# Side-chain preferences at a nanobody interface with a tRNA ligase C-terminal domain

The target is a His/Gly/Thr/Pro-type tRNA ligase C-terminal domain-containing protein from Cocleimonas, and the sequence used may represent just one domain. Its binding site spans two helical segments and their adjoining loops.

Target sequence: MYLSQSNIDELREKVEHGGGFQIALVPMQSETFLNVKLATDQLYQDLINEGLTVLVDDRKQKPQNKFEVIAFLKIHHRVVISSRSISAKVYEYKDLKTDEFEKIPQTSVVEFLKKRVFDAHNN

Starting nanobody (VHH): QVQLQESGGGLVQAGGSLRLSCAASGSLSSNYSMGWYRQAPGKQREFVAISLLEREYYAGSVKGRFTISRDNAKNTVYLQMNSLEPEDTAVYYCNVQLDDDNYWGQGTQVTVSA

Co-folded model of the target and the binder:
């Protein structure tokens, strides 16, 4: 699901009633960098096809504002996508419960996220 | 830091084909996207095709007619344009996205006559 300013309160209500998102994708400057937009859209589709619940915050906002909404929606797994990280063939992952940070190879990011969501569910 | 040189534009009759080339040189990292945009007179520049992370993406208006390909050893991207229509008439620009930068070529004119 792609975030809009008009649906944030509705989404919080869903989170309070047992609905929510496992993963947040945060593209950086996707309005300027087509590679960021395309890579984000592709990762979103790959994750949805694996049955994961995913929120994309592609709003034209400062990163801190996006991170605050992700915290407000109680999402645990955050992935940042930037033109620089794409050039390095990685995505920037953060576990928002443990504050653990990791650069994940783009070729393994889907399997990495599946494992983290599965492990969190069983614990 | 990154220089782009397009070639292969020209005049062609409707239904014809052209192949554009773009060679990149300068300070290139190990991974960057290469693509094509176009601008017709009086219109905004629009996306045509991009090669990104070993995938190819196309604008809907050119899908099935245009093919992007890439030779990484030469830092060169190609656009094979088949079944050309007068509406494909534009200046075609090469684009590289690398780190936090966008690089553009000077463009090559493609003109499709009826």
């Amino acid at each position: 699901m792609y975030l809009s300013q008009s649906n944030i309160d509705e989404l919080r209500e869903k989170v309070e009633h047992g609905g929510g998102f496992q993963i947040a994708l945060v593209p950086m400057q996707s309005e300027t960098f087509l590679n960021v937009k395309l890579a984000t859209d592709q990762l979103y589709q790959d994750l949805i096809n694996e049955g994961l619940t995913v929120l994309v915050d592609d709003r034209k906002q400062k990163p801190q504002n996006k991170f605050e909404v992700i915290a407000f929606l109680k999402i645990h797994h955050r992935v940042v996508i930037s033109s620089r990280s794409i050039s390095a063939k990685v995505y920037e992952y953060k576990d928002l419960k443990t504050d653990e940070f990791e650069k994940i190879p783009q070729t393994s990011v889907v399997e990495f996220l599946k494992k983290r969501v599965f492990d969190a569910h069983n614990n | 830091q990154v220089q782009l040189q397009e070639s292969g534009g020209g005049l062609v009759q409707a239904g014809g084909s052209l192949r554009l080339s773009c060679a990149a040189s300068g300070s290139l990292s190990s991974n960057y996207s290469m693509g094509w945009y176009r601008q017709a007179p009086g219109k905004q520049r629009e996306f045509v095709a991009i090669s990104l992370l070993e995938r190819e993406y196309y604008a809907g208006s050119v899908k099935g007619r245009f093919t992007i390909s890439r030779d990484n050893a030469k830092n060169t991207v190609y656009l094979q344009m088949n079944s050309l229509e007068p509406e494909d008439t534009a200046v075609y620009y090469c684009n590289v996205q690398l780190d936090d930068d966008n690089y553009w070529g000077q463009g090559t004119q493609v003109t499709v006559s009826a």

Residues are numbered sequentially along each chain, not by an antibody scheme. Initially, the binder's framework residue F47 and much of CDR2 face the helix bearing target L34, N35, L38 and Q42. CDR1 meets target I86, S87 and K89, while CDR3 reaches both that first helix and target S83, R84 and S87.

All structures and outcomes here are computed predictions, and none has been tested experimentally. Each mutant carries one or more swaps in the binder and is compared with the parent, the best design up to that point.

## 1. N31E and N102Q

The N31E/N102Q mutant's predicted affinity for the target increases. In CDR1, E31 stays against target S87 and K89, gives up a hydrogen bond to the I86 backbone, and forms a salt bridge with the positively charged K89. In CDR3, the longer Q102 still touches target F33 and adds a hydrogen bond to the T32 backbone. Either swap could contribute, and both enter the parent.

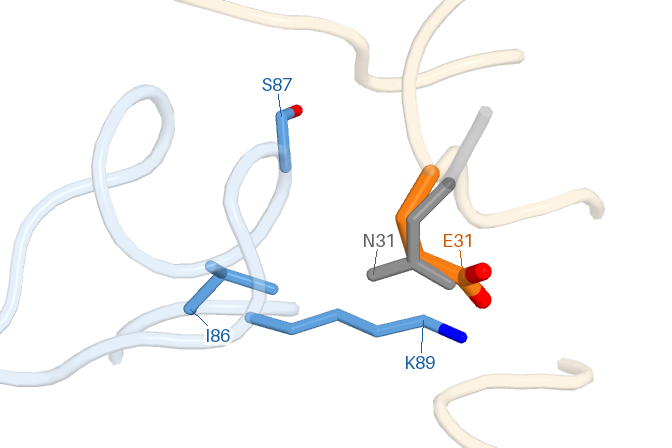
N31E beside target I86, S87 and K89, with the old side chain gray, the new one orange and target residues blue. Throughout, dashed lines are the polar contacts of just the one model drawn; the text goes by what most predictions agree on, which may be fewer bonds.

## 2. E31N and L53G

Our model estimates that E31N with L53G diminishes binding. N31 loses the salt bridge to target K89 and the hydrogen bonds to S87. In CDR2, glycine leaves no side chain to cover the hydrophobic target I86. Both losses are plausible causes, and the parent stands.

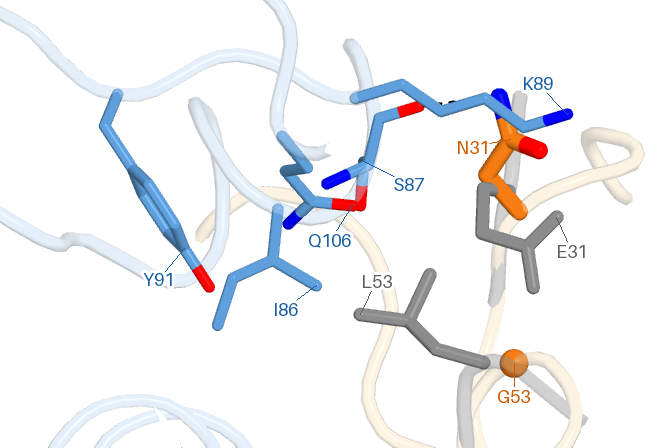
E31N and L53G with target I86, S87, K89, Y91 and Q106.

## 3. Y57E and D99N

The predicted effect of Y57E with D99N is detrimental, so neither is kept. In CDR3, N99 preserves the backbone hydrogen bonds to target S83, R84 and S87. In CDR2, E57 still touches target L38, but a carboxylate is probably a poorer partner for leucine than an aromatic ring is. The pair does not separate the two effects.

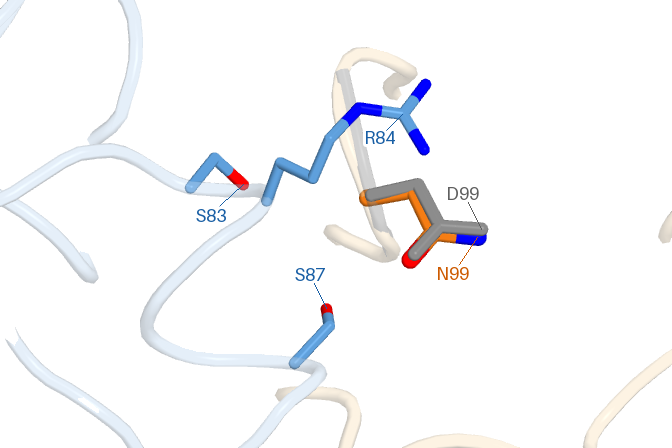
D99N near target S83, R84 and S87.

## 4. D99L

The D99L mutant's predicted affinity is maintained. Position 99 bonds to target S83, R84 and S87 through its backbone, which probably explains why its charge is dispensable. Leucine adds packing against S87 without an evident benefit, and the parent retains D99.

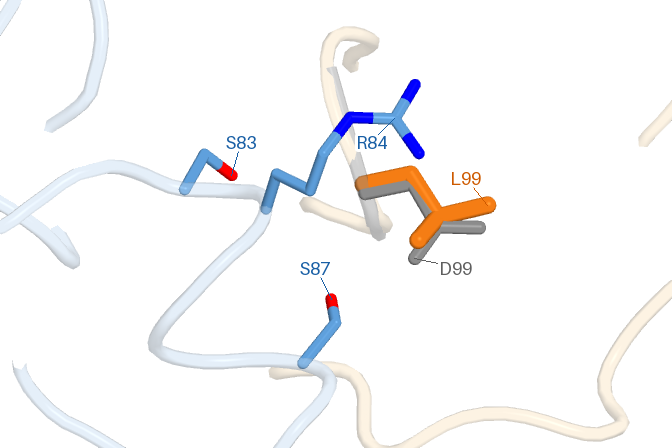
D99L near target S83, R84 and S87.

## 5. S30A

Our model estimates that S30A leaves binding essentially unchanged. Both serine and alanine at this CDR1 position rest against target S87, suggesting that the hydroxyl adds little. The swap is not adopted.

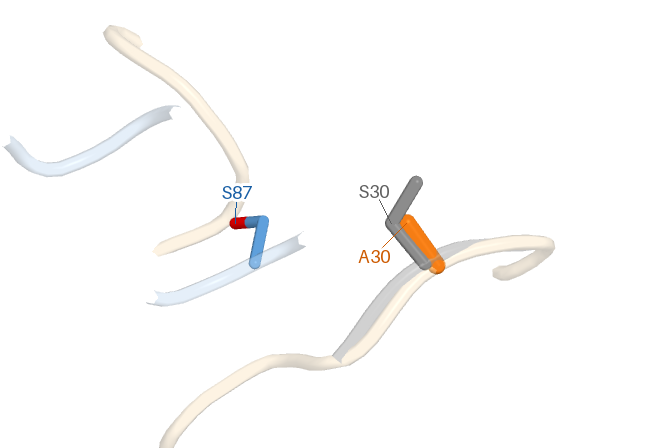
S30A beside target S87.

## 6. E31N

The predicted effect of E31N alone is neutral. The salt bridge to target K89 and hydrogen bonds to S87 disappear, although packing on both persists and binder L53 gains contact with target Q106. E31 stays in the parent but appears dispensable here, which points to L53G as the likelier liability in mutant 2.

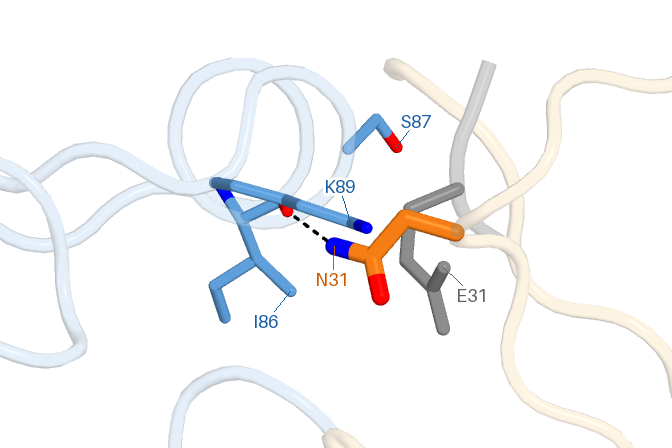
E31N with target I86, S87 and K89.

## 7. E31N and E56L

The E31N/E56L mutant's predicted affinity is about that of the parent. N31 again lacks the salt bridge, though here it hydrogen-bonds to target S87. Position 56 in CDR2 has no stable contact with the target as either residue, consistent with its tolerating a very different side chain. Neither swap is retained.

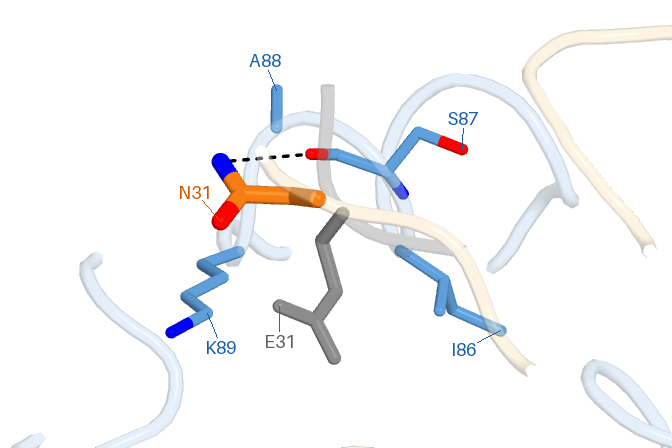
E31N with target I86, S87, A88 and K89.

## 8. L52V

Our model estimates that L52V greatly boosts binding. This CDR2 position touches target N35 before and after, and neighboring binder L53 gains contact with target Q106. That contact also arose in mutant 6 without benefit, so the contacts do not explain the gain. The shorter, β-branched valine may let the loop settle more comfortably against the helix. V52 joins the parent.

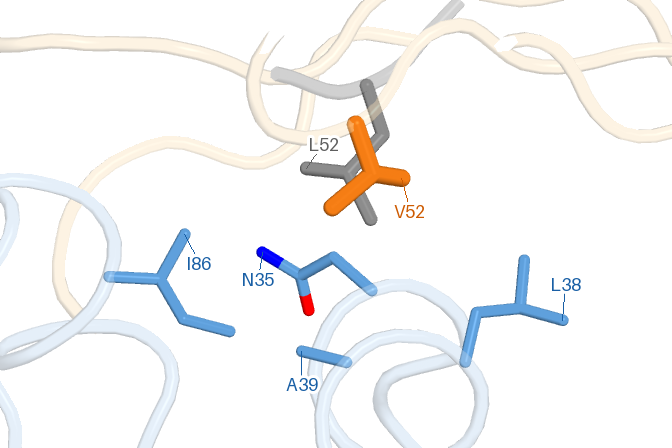
L52V among target N35, L38, A39 and I86.

## 9. I50L, Q97I and D99L

The predicted effect of combining I50L, Q97I and D99L is favorable. In CDR2, position 50 now reaches target N35 and L38 as well as L34. In CDR3, I97 trades hydrogen bonds to the target's L34 and N35 backbone for packing on F33, while still touching N35. L99 loses its backbone bond to target R84 but packs against R84 and S87, and binder R55 gains a salt bridge with target D46.

Broader nonpolar coverage may account for the improvement, although no single swap can be credited. All three are carried forward.

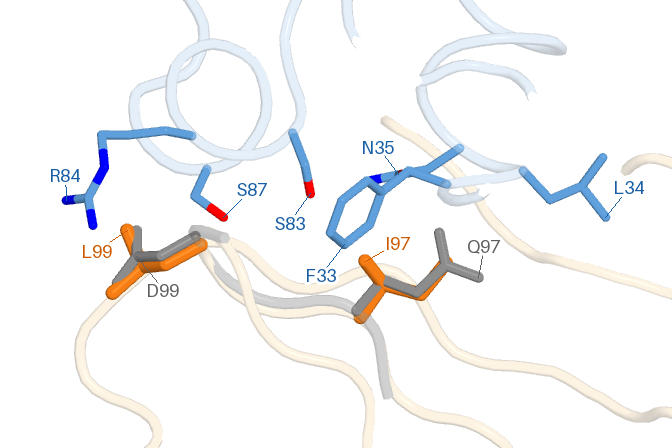
D99L and Q97I with target F33, L34, N35, S83, R84 and S87.

## 10. L53Y and D100Q

The L53Y/D100Q mutant's predicted affinity decreases sharply. Y53 keeps contact with target I86 and Q106, extends to A39, K89 and Y91, and hydrogen-bonds to the V90 backbone. In CDR3, however, the uncharged Q100 forfeits the salt bridge to target R84, and binder L99 loses its packing on that arginine. A weakened hold on R84 or crowding by tyrosine could outweigh the added contacts. The parent is unchanged.

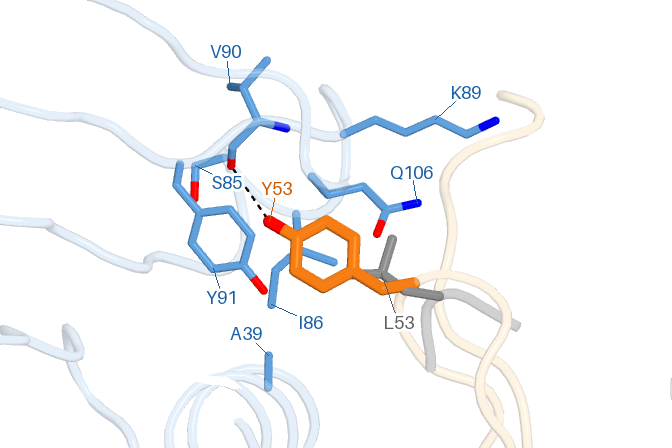
L53Y among target A39, S85, I86, K89, V90, Y91 and Q106.

## 11. Y57E

Our model estimates that Y57E alone greatly diminishes binding. Contact with target L38 survives, so the problem presumably lies in its quality: a broad ring gives way to a charged group that is costly to shield from water. This also makes Y57E a likely cause of the decline in mutant 3. Y57 stays.

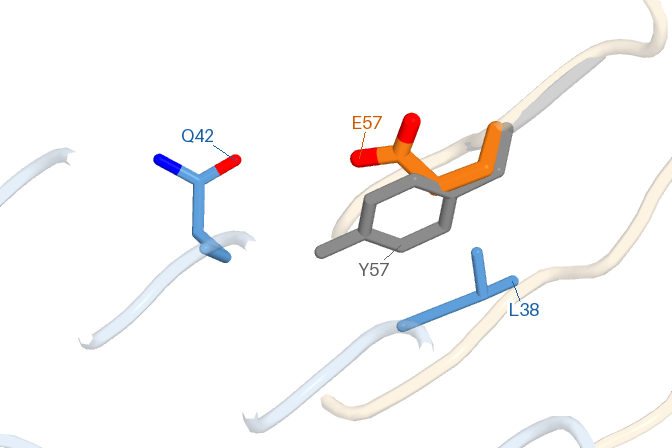
Y57E near target L38 and Q42.

## 12. E31N and Q102N

The predicted effect of E31N with Q102N is detrimental. N31 loses the salt bridge to target K89 but hydrogen-bonds to S87, while N102 keeps the contacts with target T32 and F33. Since E31N was neutral in an earlier parent, the shorter side chain at 102 may be responsible, though its contacts show no defect. Both reversions are discarded.

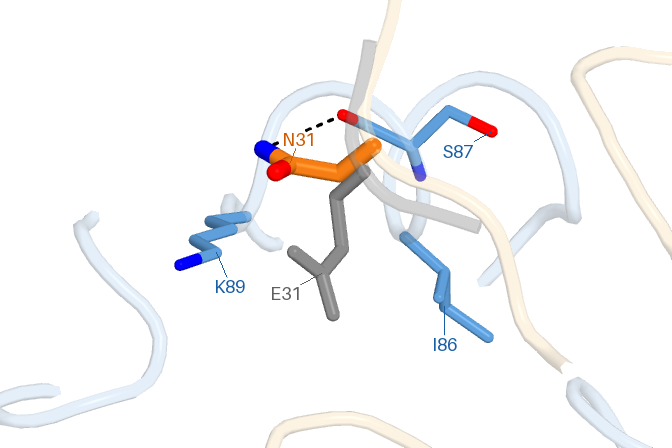
E31N beside target I86, S87 and K89.

## 13. L50V

The L50V mutant's predicted affinity decreases. Valine touches only target L34, whereas leucine also reaches N35 and L38. The smaller side chain may leave space unfilled against the helix, and L50 is kept.

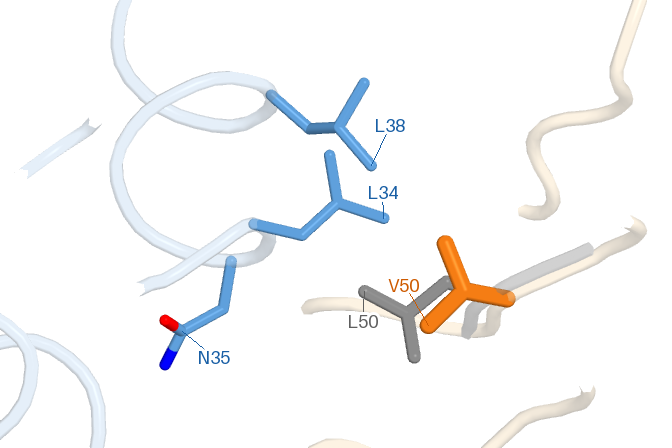
L50V facing target L34, N35 and L38.

## 14. L50I

Our model estimates that L50I makes little difference to binding. Like valine, isoleucine touches only target L34, so the loss of N35 and L38 contacts cannot by itself explain mutant 13. Side-chain volume, which leucine and isoleucine share, may matter more. The parent keeps L50.

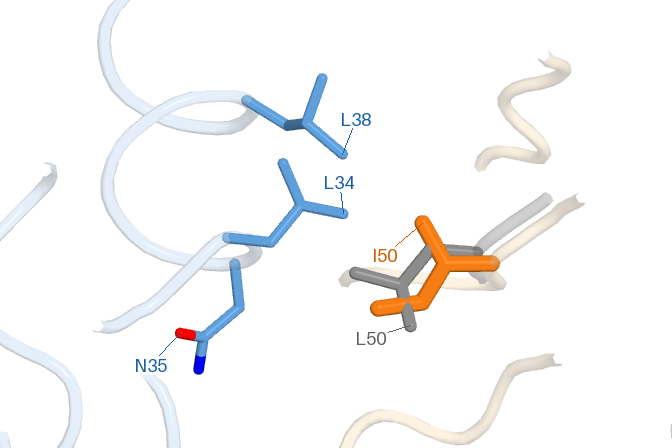
L50I facing target L34, N35 and L38.

## 15. Y57M

The predicted effect of Y57M is strongly detrimental. Methionine still touches target L38, while elsewhere binder L99 loses its packing on target R84. Because an uncharged, hydrophobic replacement also fares badly, charge cannot be the whole explanation at position 57. Tyrosine's broad, rigid ring probably matters, and it is retained.

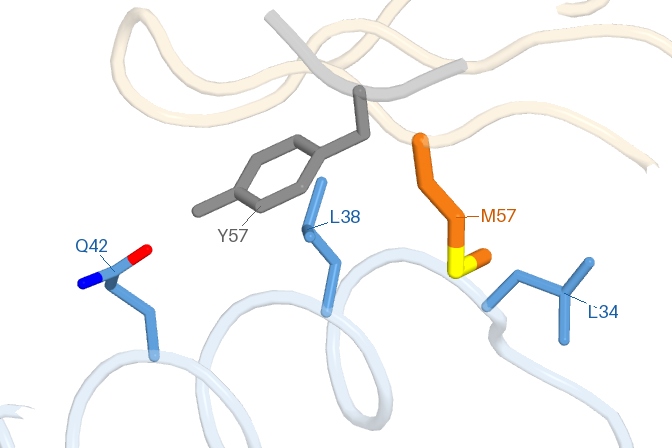
Y57M near target L34, L38 and Q42.

## 16. R55N

The R55N mutant's predicted affinity is maintained. In CDR2, arginine hydrogen-bonds to target Q42 and pairs with D46, whereas asparagine only grazes Q42. Binder S33 gains contact with target N35. The arginine's polar interactions may yield little net benefit in competition with water, but R55 remains in the parent.

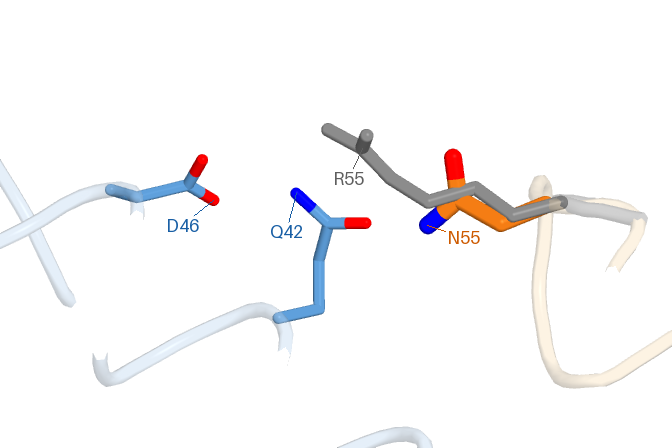
R55N near target Q42 and D46.

## 17. E31L and Y57M

Our model estimates that E31L with Y57M greatly diminishes binding. L31 keeps only packing on target K89, losing the salt bridge and all contact with S87, while M57 still meets target L38. New contacts from binder S33 to target N35 and binder V52 to target L38 do not compensate. Y57M alone already causes a large predicted loss, so the cost of E31L is unresolved. Neither is adopted.

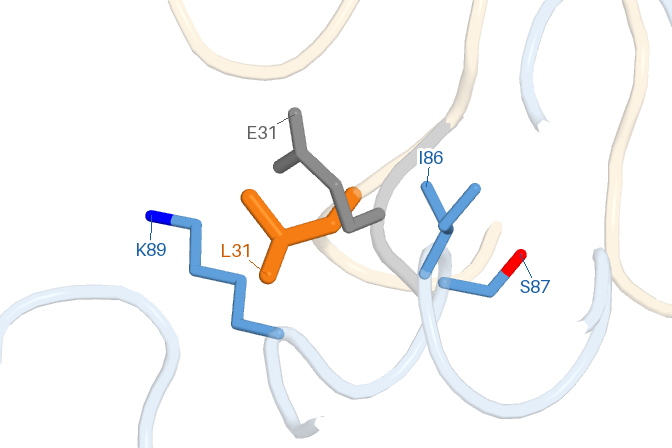
E31L with target I86, S87 and K89.

## 18. R55L and D100G

The predicted effect of R55L with D100G is strongly detrimental. The mutant cannot be placed reliably on the target, so its contacts are unknown. The swaps remove the side chains that form salt bridges with target D46 and R84, and glycine may also loosen CDR3. Tolerance of R55N makes D100G the stronger suspect, although neither swap is tested alone. The parent stands.

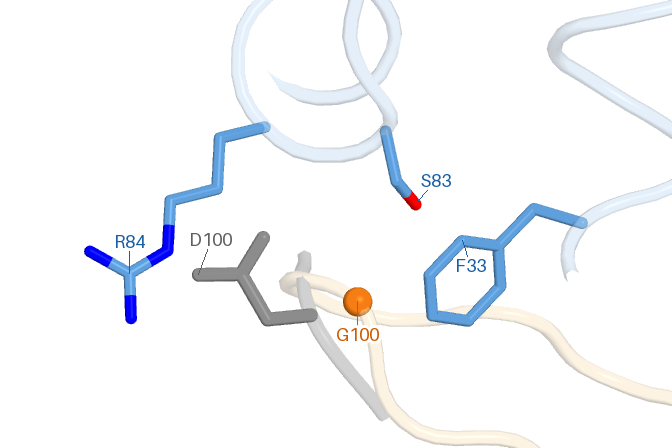
D100G near target F33, S83 and R84.

## The best design and the target's preferences

The best design is mutant 9, which carries N31E, I50L, L52V, Q97I, D99L and N102Q. It is predicted to bind far better than the starting nanobody, and its interface is modelled with confidence.

Final sequence: QVQLQESGGGLVQAGGSLRLSCAASGSLSSEYSMGWYRQAPGKQREFVALSVLEREYYAGSVKGRFTISRDNAKNTVYLQMNSLEPEDTAVYYCNVILLDDQYWGQGTQVTVSA

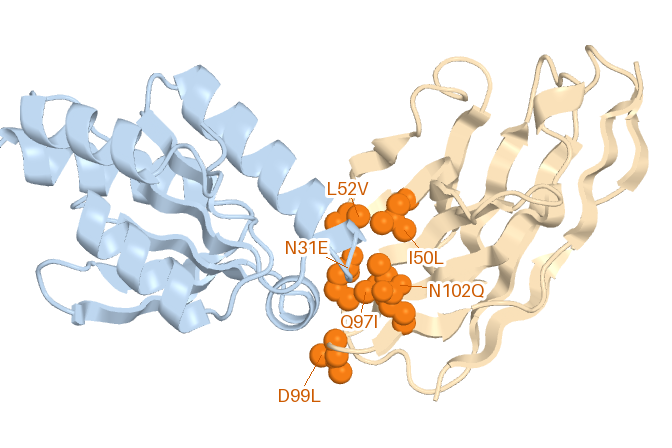
The final complex, with the target pale blue, the binder pale orange and side chains that differ from the start shown as orange spheres.

The predictions favor closely fitted, largely nonpolar coverage of the target's F33–L38 stretch. The clearest preferences in the binder are valine over leucine at 52, against target N35, and tyrosine at 57, against target L38. Position 50 suits leucine or isoleucine, with the unvaried F47 and the jointly introduced I97 completing the patch.

Around target R84–K89, the predictions favor keeping a medium-sized hydrophobic residue at binder position 53 over I86 and an acidic residue at 100 opposite R84, although both conclusions rest on paired swaps. Glutamine at 102, beside target T32 and F33, has similarly indirect support. Binder position 99 works mainly through its backbone, 31 accepts glutamate or asparagine, and 30, 55 and 56 tolerate at least one substitute.

The swaps to avoid, on these predictions, are glutamate or methionine at 57, valine at 50 and, less certainly, glycine or tyrosine at 53 and loss of the charge at 100.